User: What surface does this 88-residue minibinder cover on the polyketide cyclase/dehydrase from Streptomyces lydicamycinicus?

Target: MTGRVWSVEESLEVPAPPRAVYAALADVRRMAEWSPEVIWVWPRGDRFVGVNRKACWVWFATCRIVTAAPGREFAFDNTTFGLPVARWGYRLTPTERGTLVTEYWIDRRRSGWRRRLAELLGLVFTGTPPARRAAHNRASMRTTLRRLSAACERAD

Starting binder: QEEEDDDEEEEEEEEIEEIREYQQRMERLAKALLRFLQQLRRASKGNPKKKKMIESLKEQLRLALKVARAASRLELAAAKAAADDDDD

Predicted starting complex, target first:
Amino acid sequence: MTGRVWSVEESLEVPAPPRAVYAALADVRRMAEWSPEVIWVWPRGDRFVGVNRKACWVWFATCRIVTAAPGREFAFDNTTFGLPVARWGYRLTPTERGTLVTEYWIDRRRSGWRRRLAELLGLVFTGTPPARRAAHNRASMRTTLRRLSAACERAD
Amino acid sequence: QEEEDDDEEEEEEEEIEEIREYQQRMERLAKALLRFLQQLRRASKGNPKKKKMIESLKEQLRLALKVARAASRLELAAAKAAADDDDD
């Protein structure tokens, strides 16, 4: 099967212990410090709303935290008008010099009318066609990891 | 073969119901998001950049709602048309 990419992973070793990296990631208000697209985040319990910008596009993302395993994994699902869009997550593996952080994205737009609607709304909100989503996310994820690493270095 | 036709009809009727339920949920979610943005705007007193951004987000939400309404109506019509074809 050729064509659409349904998941992307990127990794970087961060010079901080897993508990410290997890604390940074789990404080979702700080997402704007390392994400190239996120401007603001408003947490409310296990949910949060993010405001994102890319070029001339501004949109909001509604999210629910689905994994909160301190020092090991942090993940959330985003939706648009109640339609599944993606899962974003971070796996943390201890290393001699700190933590190997693996950021992952999983496309959750499955099939049928739900996918068609979610893809149309995604195009309207973000301007990014579905076919280019994975490539955009890979580049964004690499930037996020580099900035996260820099943020964790400063905290030492 | 007859079971396949019944299963397809049941699946199409279930899809019609799901789209209708989604339409109602979408309207409730849009109201909640607009209310949330209004609260954020009030909390942004003295920050004109944030206020301007929130107004832009409100406009985008209204546009997205118009698109979602139109698209979900088309999906509902398509699901109904498919169900009618299977009744032959």

Reply: Its two helices cover a largely hydrophobic surface, running from the target's strands (Trp40, Trp42, Phe60) across a loop (Phe81) to a helical region (Trp113 through Phe125). Every structure and effect described here is a computed prediction, not a measurement.

User: Is the binder variant with Phe36 to Ala, Met53 to His and Ser72 to Gly a gain or a loss?

Reply: A large predicted loss. Ala36 keeps phenylalanine's contact with target Trp42 but loses target Val49. His53 still meets target Trp40, while Gly72 gives up a faint touch on target Leu117. Reduced hydrophobic burial and a more flexible helix may both contribute.

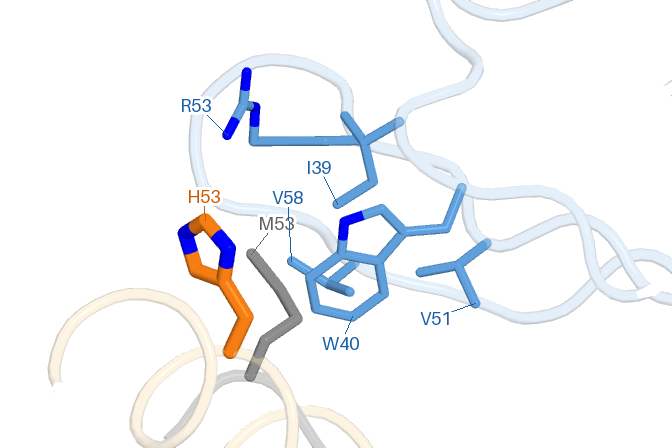
Met53 to His near target Trp40, Val51 and Val58, with the old side chain gray, the new one orange and target residues blue. The close-ups each come from a single predicted structure, whose polar contacts are dashed; a bond that most other predictions lack is treated as absent in the text.

User: What consequence does Glu10 to Ala have?

Reply: Predicted binding is essentially unchanged. Neither side chain at this first-helix position steadily touches the target, and a new contact between binder Leu63 and target Val124 brings no evident benefit.

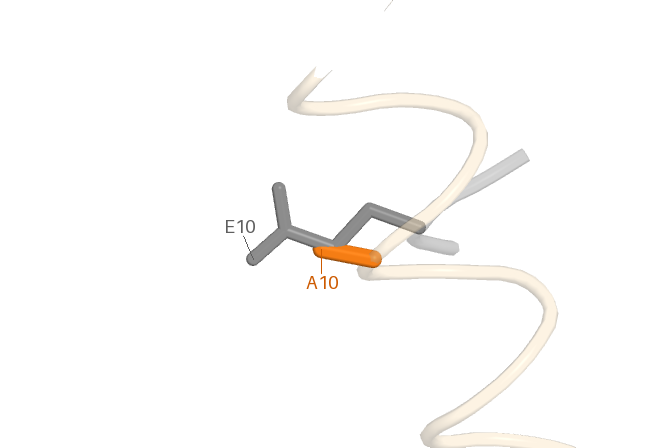
Glu10 to Ala, with no target residue close enough to draw.

User: Does Ala64 to Leu weaken or strengthen the association?

Reply: It is predicted to do neither. On the second helix, alanine rests against target Phe81 and Phe125, and leucine also reaches target Leu121. There seems to be room for the bulk but no reward, so Ala64 stays.

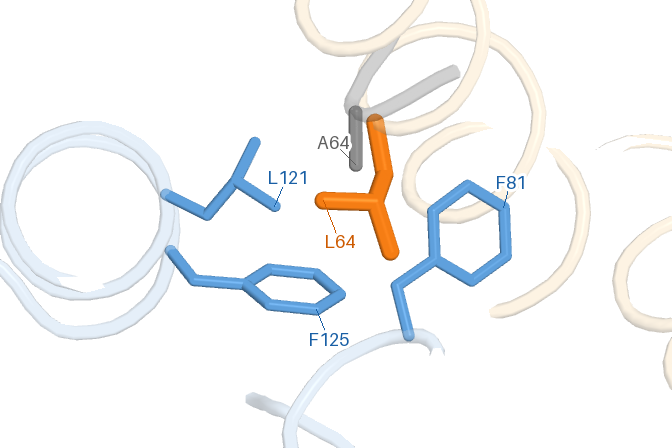
Ala64 to Leu beside target Phe81, Leu121 and Phe125.

User: Is the variant with Tyr22 to Asn, Gln60 to Lys and Ala68 to Asp better or worse than the working design?

Reply: Far worse in the prediction, with no reliable placement of the binder. Originally, Tyr22 hydrogen-bonds to the backbone of target Phe81 and packs against target Phe81, Leu83, Trp113 and Leu117. Gln60 bonds to the backbone of target Val58, and Ala68 meets target Phe81. Losing the ring and burying a charge are plausible causes, though neither is isolated.

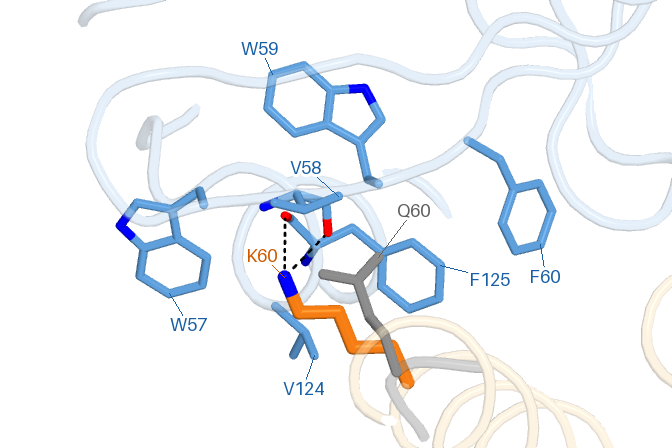
Gln60 to Lys near target Val58, Trp59, Val124 and Phe125.

User: Are Glu15 to Ala, Leu40 to Gln and Glu75 to Tyr together harmful or helpful?

Reply: Very harmful to the modelled complex, whose arrangement becomes uncertain. Both glutamates originally lie against target Trp113, Glu75 forms a salt bridge with target Arg116, and Leu40 meets target Trp42. This variant cannot show which change matters.

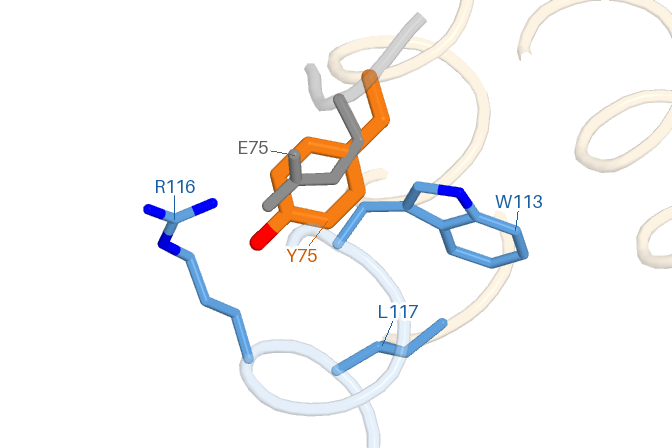
Glu75 to Tyr beside target Trp113, Arg116 and Leu117.

User: Suppose someone makes Ile19 to Tyr, Leu57 to Trp and Gln60 to Phe. Is that an upgrade?

Reply: No, a large predicted downgrade, without a dependable binding position. In the working design, Ile19 touches target Trp113, Leu57 target Val51 and Val58, and Gln60 target Val58. Larger aromatic groups may overcrowd these sites.

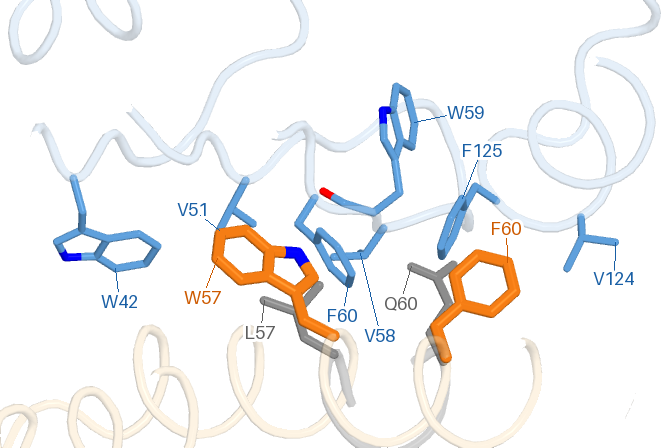
Gln60 to Phe and Leu57 to Trp, overlaid on the earlier pose near target Trp42, Val51, Val58 and Phe125.

User: Is Glu75 to Tyr alone a gain or a loss?

Reply: A large predicted loss, and again the binder cannot be placed with confidence. Tyrosine cannot replace the salt bridge to target Arg116, which suggests that the charge matters. This substitution could by itself account for the loss in the earlier variant containing it.

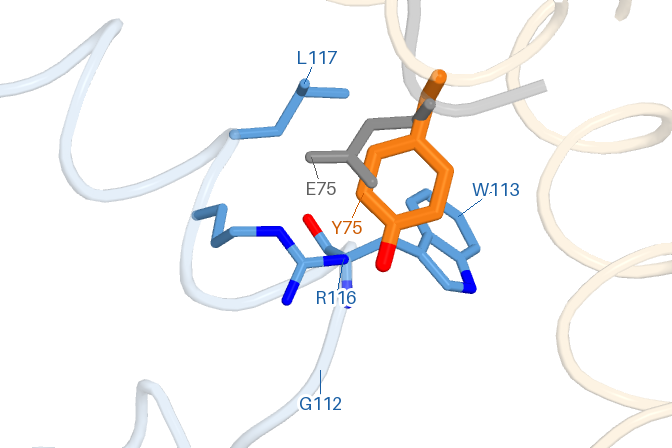
Glu75 to Tyr, overlaid on the earlier pose near target Trp113, Arg116 and Leu117.

User: What does Ser72 to Leu do to binding?

Reply: Predicted binding becomes stronger. Serine only grazes target Leu117, whereas leucine packs against target Trp113 and Leu117. It probably covers these greasy side chains better while also suiting the second helix. Leu72 joins the working design.

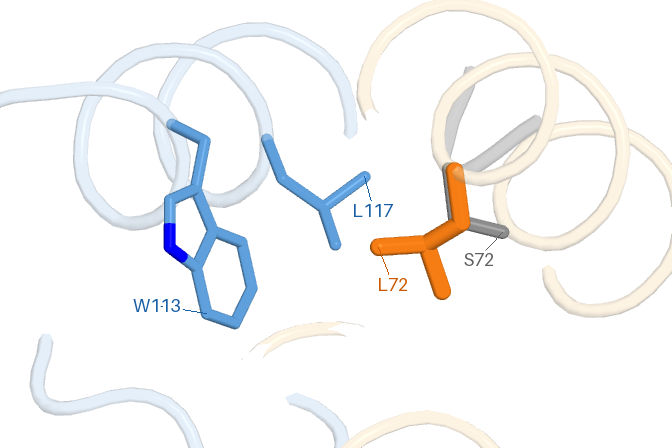
Ser72 to Leu beside target Trp113 and Leu117.

User: Does Leu33 to Gln weaken or strengthen the association?

Reply: Neither, as modelled. Leucine contacts target Phe60 and Thr62, while glutamine contacts target Phe60 and Phe81. Binder Phe36 and Leu37 pick up target Phe60 as binder Leu61 trades it for target Phe125. This repacking may offset the added polarity. The substitution is not adopted here.

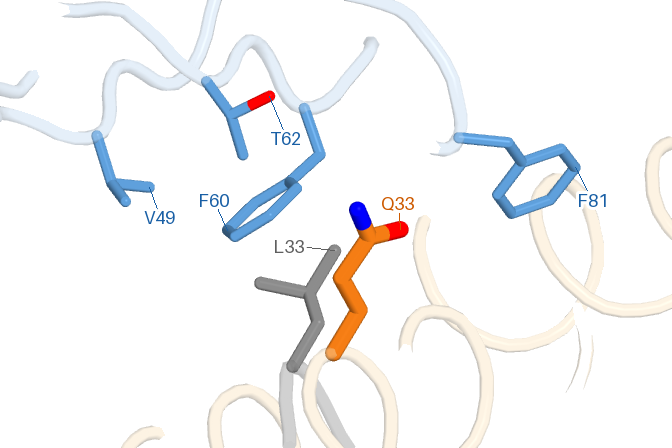
Leu33 to Gln among target Val49, Phe60, Thr62 and Phe81.

User: Is the variant with Ile54 to Leu, Gln60 to Lys and Ala64 to Gly better or worse than the working design?

Reply: About equivalent in the prediction, so it is set aside. Position 54 shifts a glancing contact from target Trp40 to Trp42. Lys60 keeps the backbone hydrogen bond to target Val58 and adds one to target Phe125, but leaves target Trp59. Gly64 only brushes the rings that alanine packs against, and binder Leu29 loses target Phe81. Gains and losses may cancel.

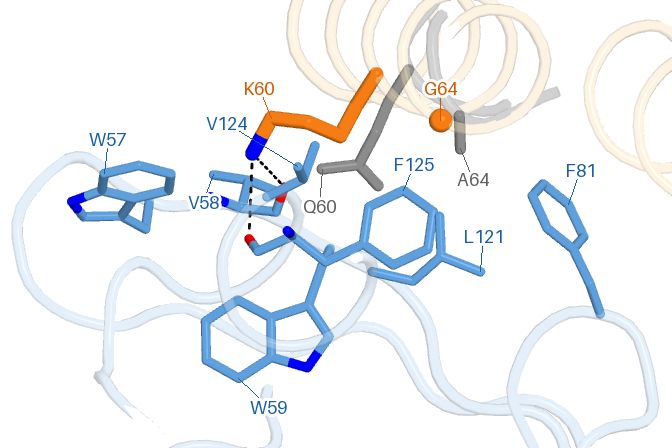
Gln60 to Lys and Ala64 to Gly near target Val58, Phe81 and Phe125.

User: Are Gln39 to Glu, Leu40 to Trp and Ala64 to Leu harmful or helpful?

Reply: Harmful, by prediction. Position 39 makes no lasting contact either way. Binder Trp40 keeps target Trp42 and adds target Trp40 and Val51, while Leu64 adds target Val124. However, binder Gln60 loses its packing against target Trp59 and Phe125. Since Leu64 alone is neutral in the starting binder, the bulky tryptophan is a suspect, though unproven.

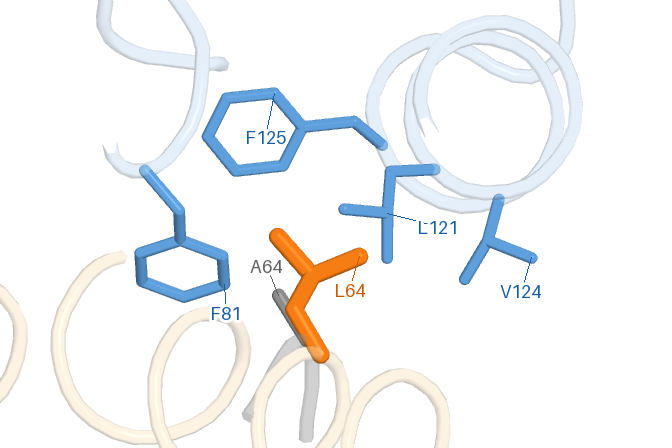
Ala64 to Leu among target Phe81, Leu121, Val124 and Phe125.

User: Suppose someone combines Leu33 to Gln, Leu40 to Gln and Gln60 to Lys. Is that an upgrade?

Reply: Yes, a predicted upgrade, and all three enter the working design. Gln33 keeps target Phe60 but loses target Thr62. Gln40 packs against target Trp42, as leucine does, and adds a hydrogen bond to it. Position 60 moves its hydrogen bonding from the backbone of target Val58 to that of target Val124 and Phe125. Binder Leu37 and Met53 also gain target Trp42. The new polar contacts may help, but no single substitution can take the credit.

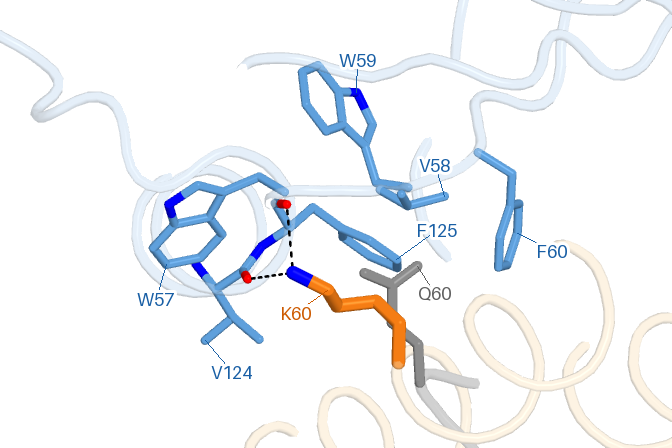
Gln60 to Lys near target Val58, Val124 and Phe125.

User: Is the variant with Ile19 to Tyr, Tyr22 to Leu and Lys60 to Val a gain or a loss?

Reply: A large predicted loss, leaving no trustworthy structure of the complex. Leu22 cannot make tyrosine's hydrogen bond to target Phe81, nor Val60 lysine's bonds to target Val124 and Phe125. Tyr19 may also crowd target Trp113. Any of these could contribute.

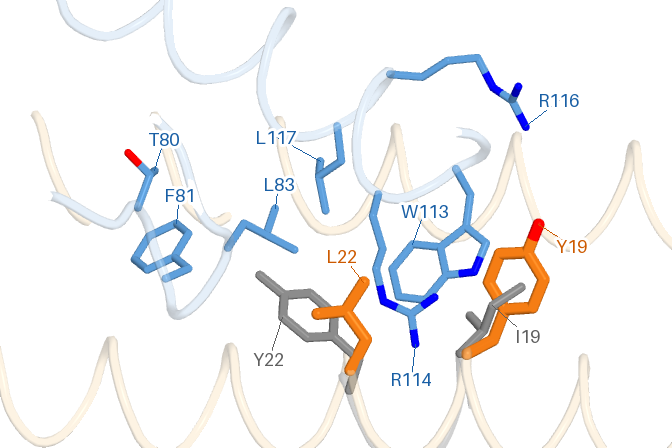
Tyr22 to Leu and Ile19 to Tyr, overlaid on the earlier pose near target Phe81, Leu83, Trp113 and Leu117.

User: What consequence does Glu15 to Asp have?

Reply: Little or none for predicted binding. The shorter aspartate nearly loses glutamate's contact with target Trp113, suggesting that this contact contributes little. Glu15 stays.

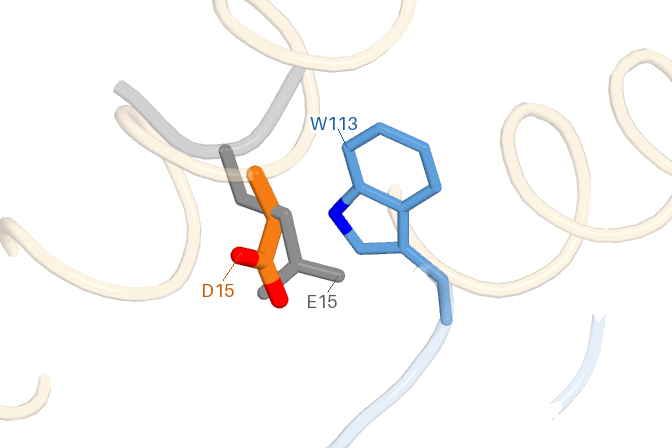
Glu15 to Asp beside target Trp113.

User: Does Leu29 to Arg weaken or strengthen the association?

Reply: It is expected to do neither, so Leu29 stays. Arginine preserves the contact with target Phe81, perhaps through its hydrocarbon stem, and adds target Gly82. Elsewhere, binder Phe36 gains target Arg44 and binder Met53 loses target Trp42.

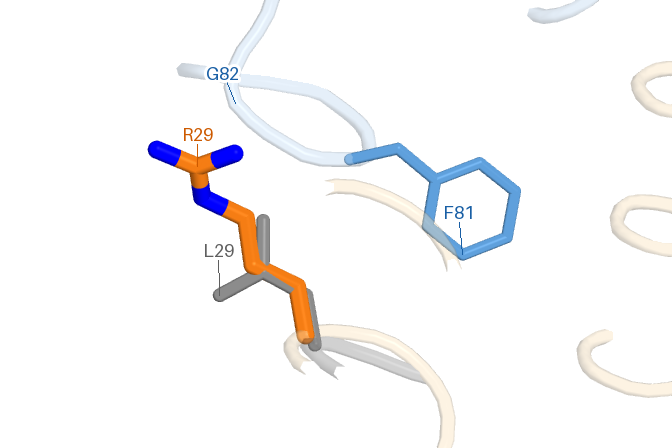
Leu29 to Arg beside target Phe81 and Gly82.

User: Is the Ala30 to Tyr variant better or worse than the working design?

Reply: Equivalent in the prediction, and it is not kept. Both residues merely skim target Phe81, so the ring apparently finds nothing more to cover.

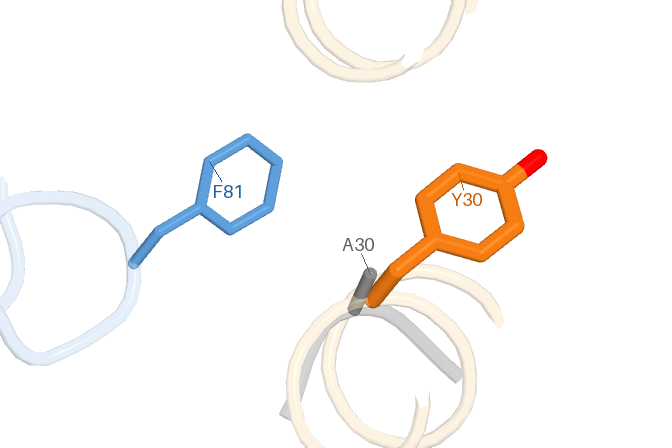
Ala30 to Tyr beside target Phe81.

User: Which design is best overall?

Reply: The one carrying Leu33 to Gln, Leu40 to Gln, Gln60 to Lys and Ser72 to Leu. Its interface is confidently predicted and ranks far above the starting one.

Sequence: QEEEDDDEEEEEEEEIEEIREYQQRMERLAKAQLRFLQQQRRASKGNPKKKKMIESLKEKLRLALKVARAALRLELAAAKAAADDDDD

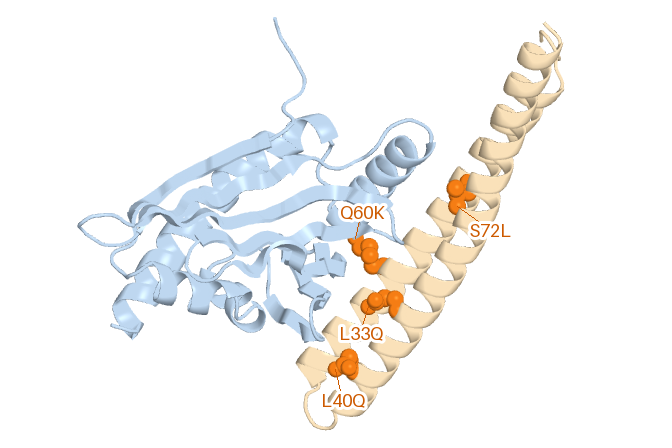
The whole final complex, with the target pale blue, the binder pale orange and side chains that differ from the start as orange spheres.

User: What does this target want from a binder?

Reply: The predictions favor hydrophobic coverage with well-placed polar groups. The clearest evidence is for leucine at binder position 72, against target Trp113 and Leu117, and glutamate at 75, paired with target Arg116.

Contacts and combined substitutions suggest keeping binder Tyr22 and a small Ala68 against target Phe81, and hydrophobic Phe36, Met53 and Leu57 on the binder face that covers the strands. Binder Gln33, Gln40 and Lys60 are favored as a set, with hydrogen bonds from the latter two to target Trp42 and the target backbone at Val124 and Phe125.

Binder positions 10, 15, 29, 30 and 64 tolerate the single substitutions tried, without benefit. The predictions argue against tyrosine at 75 and, less certainly, against removing the rings at 22 and 36, placing a charge at 68, or adding large aromatics at 19, 40, 57 and 60. Extra contacts alone do not ensure stronger predicted binding.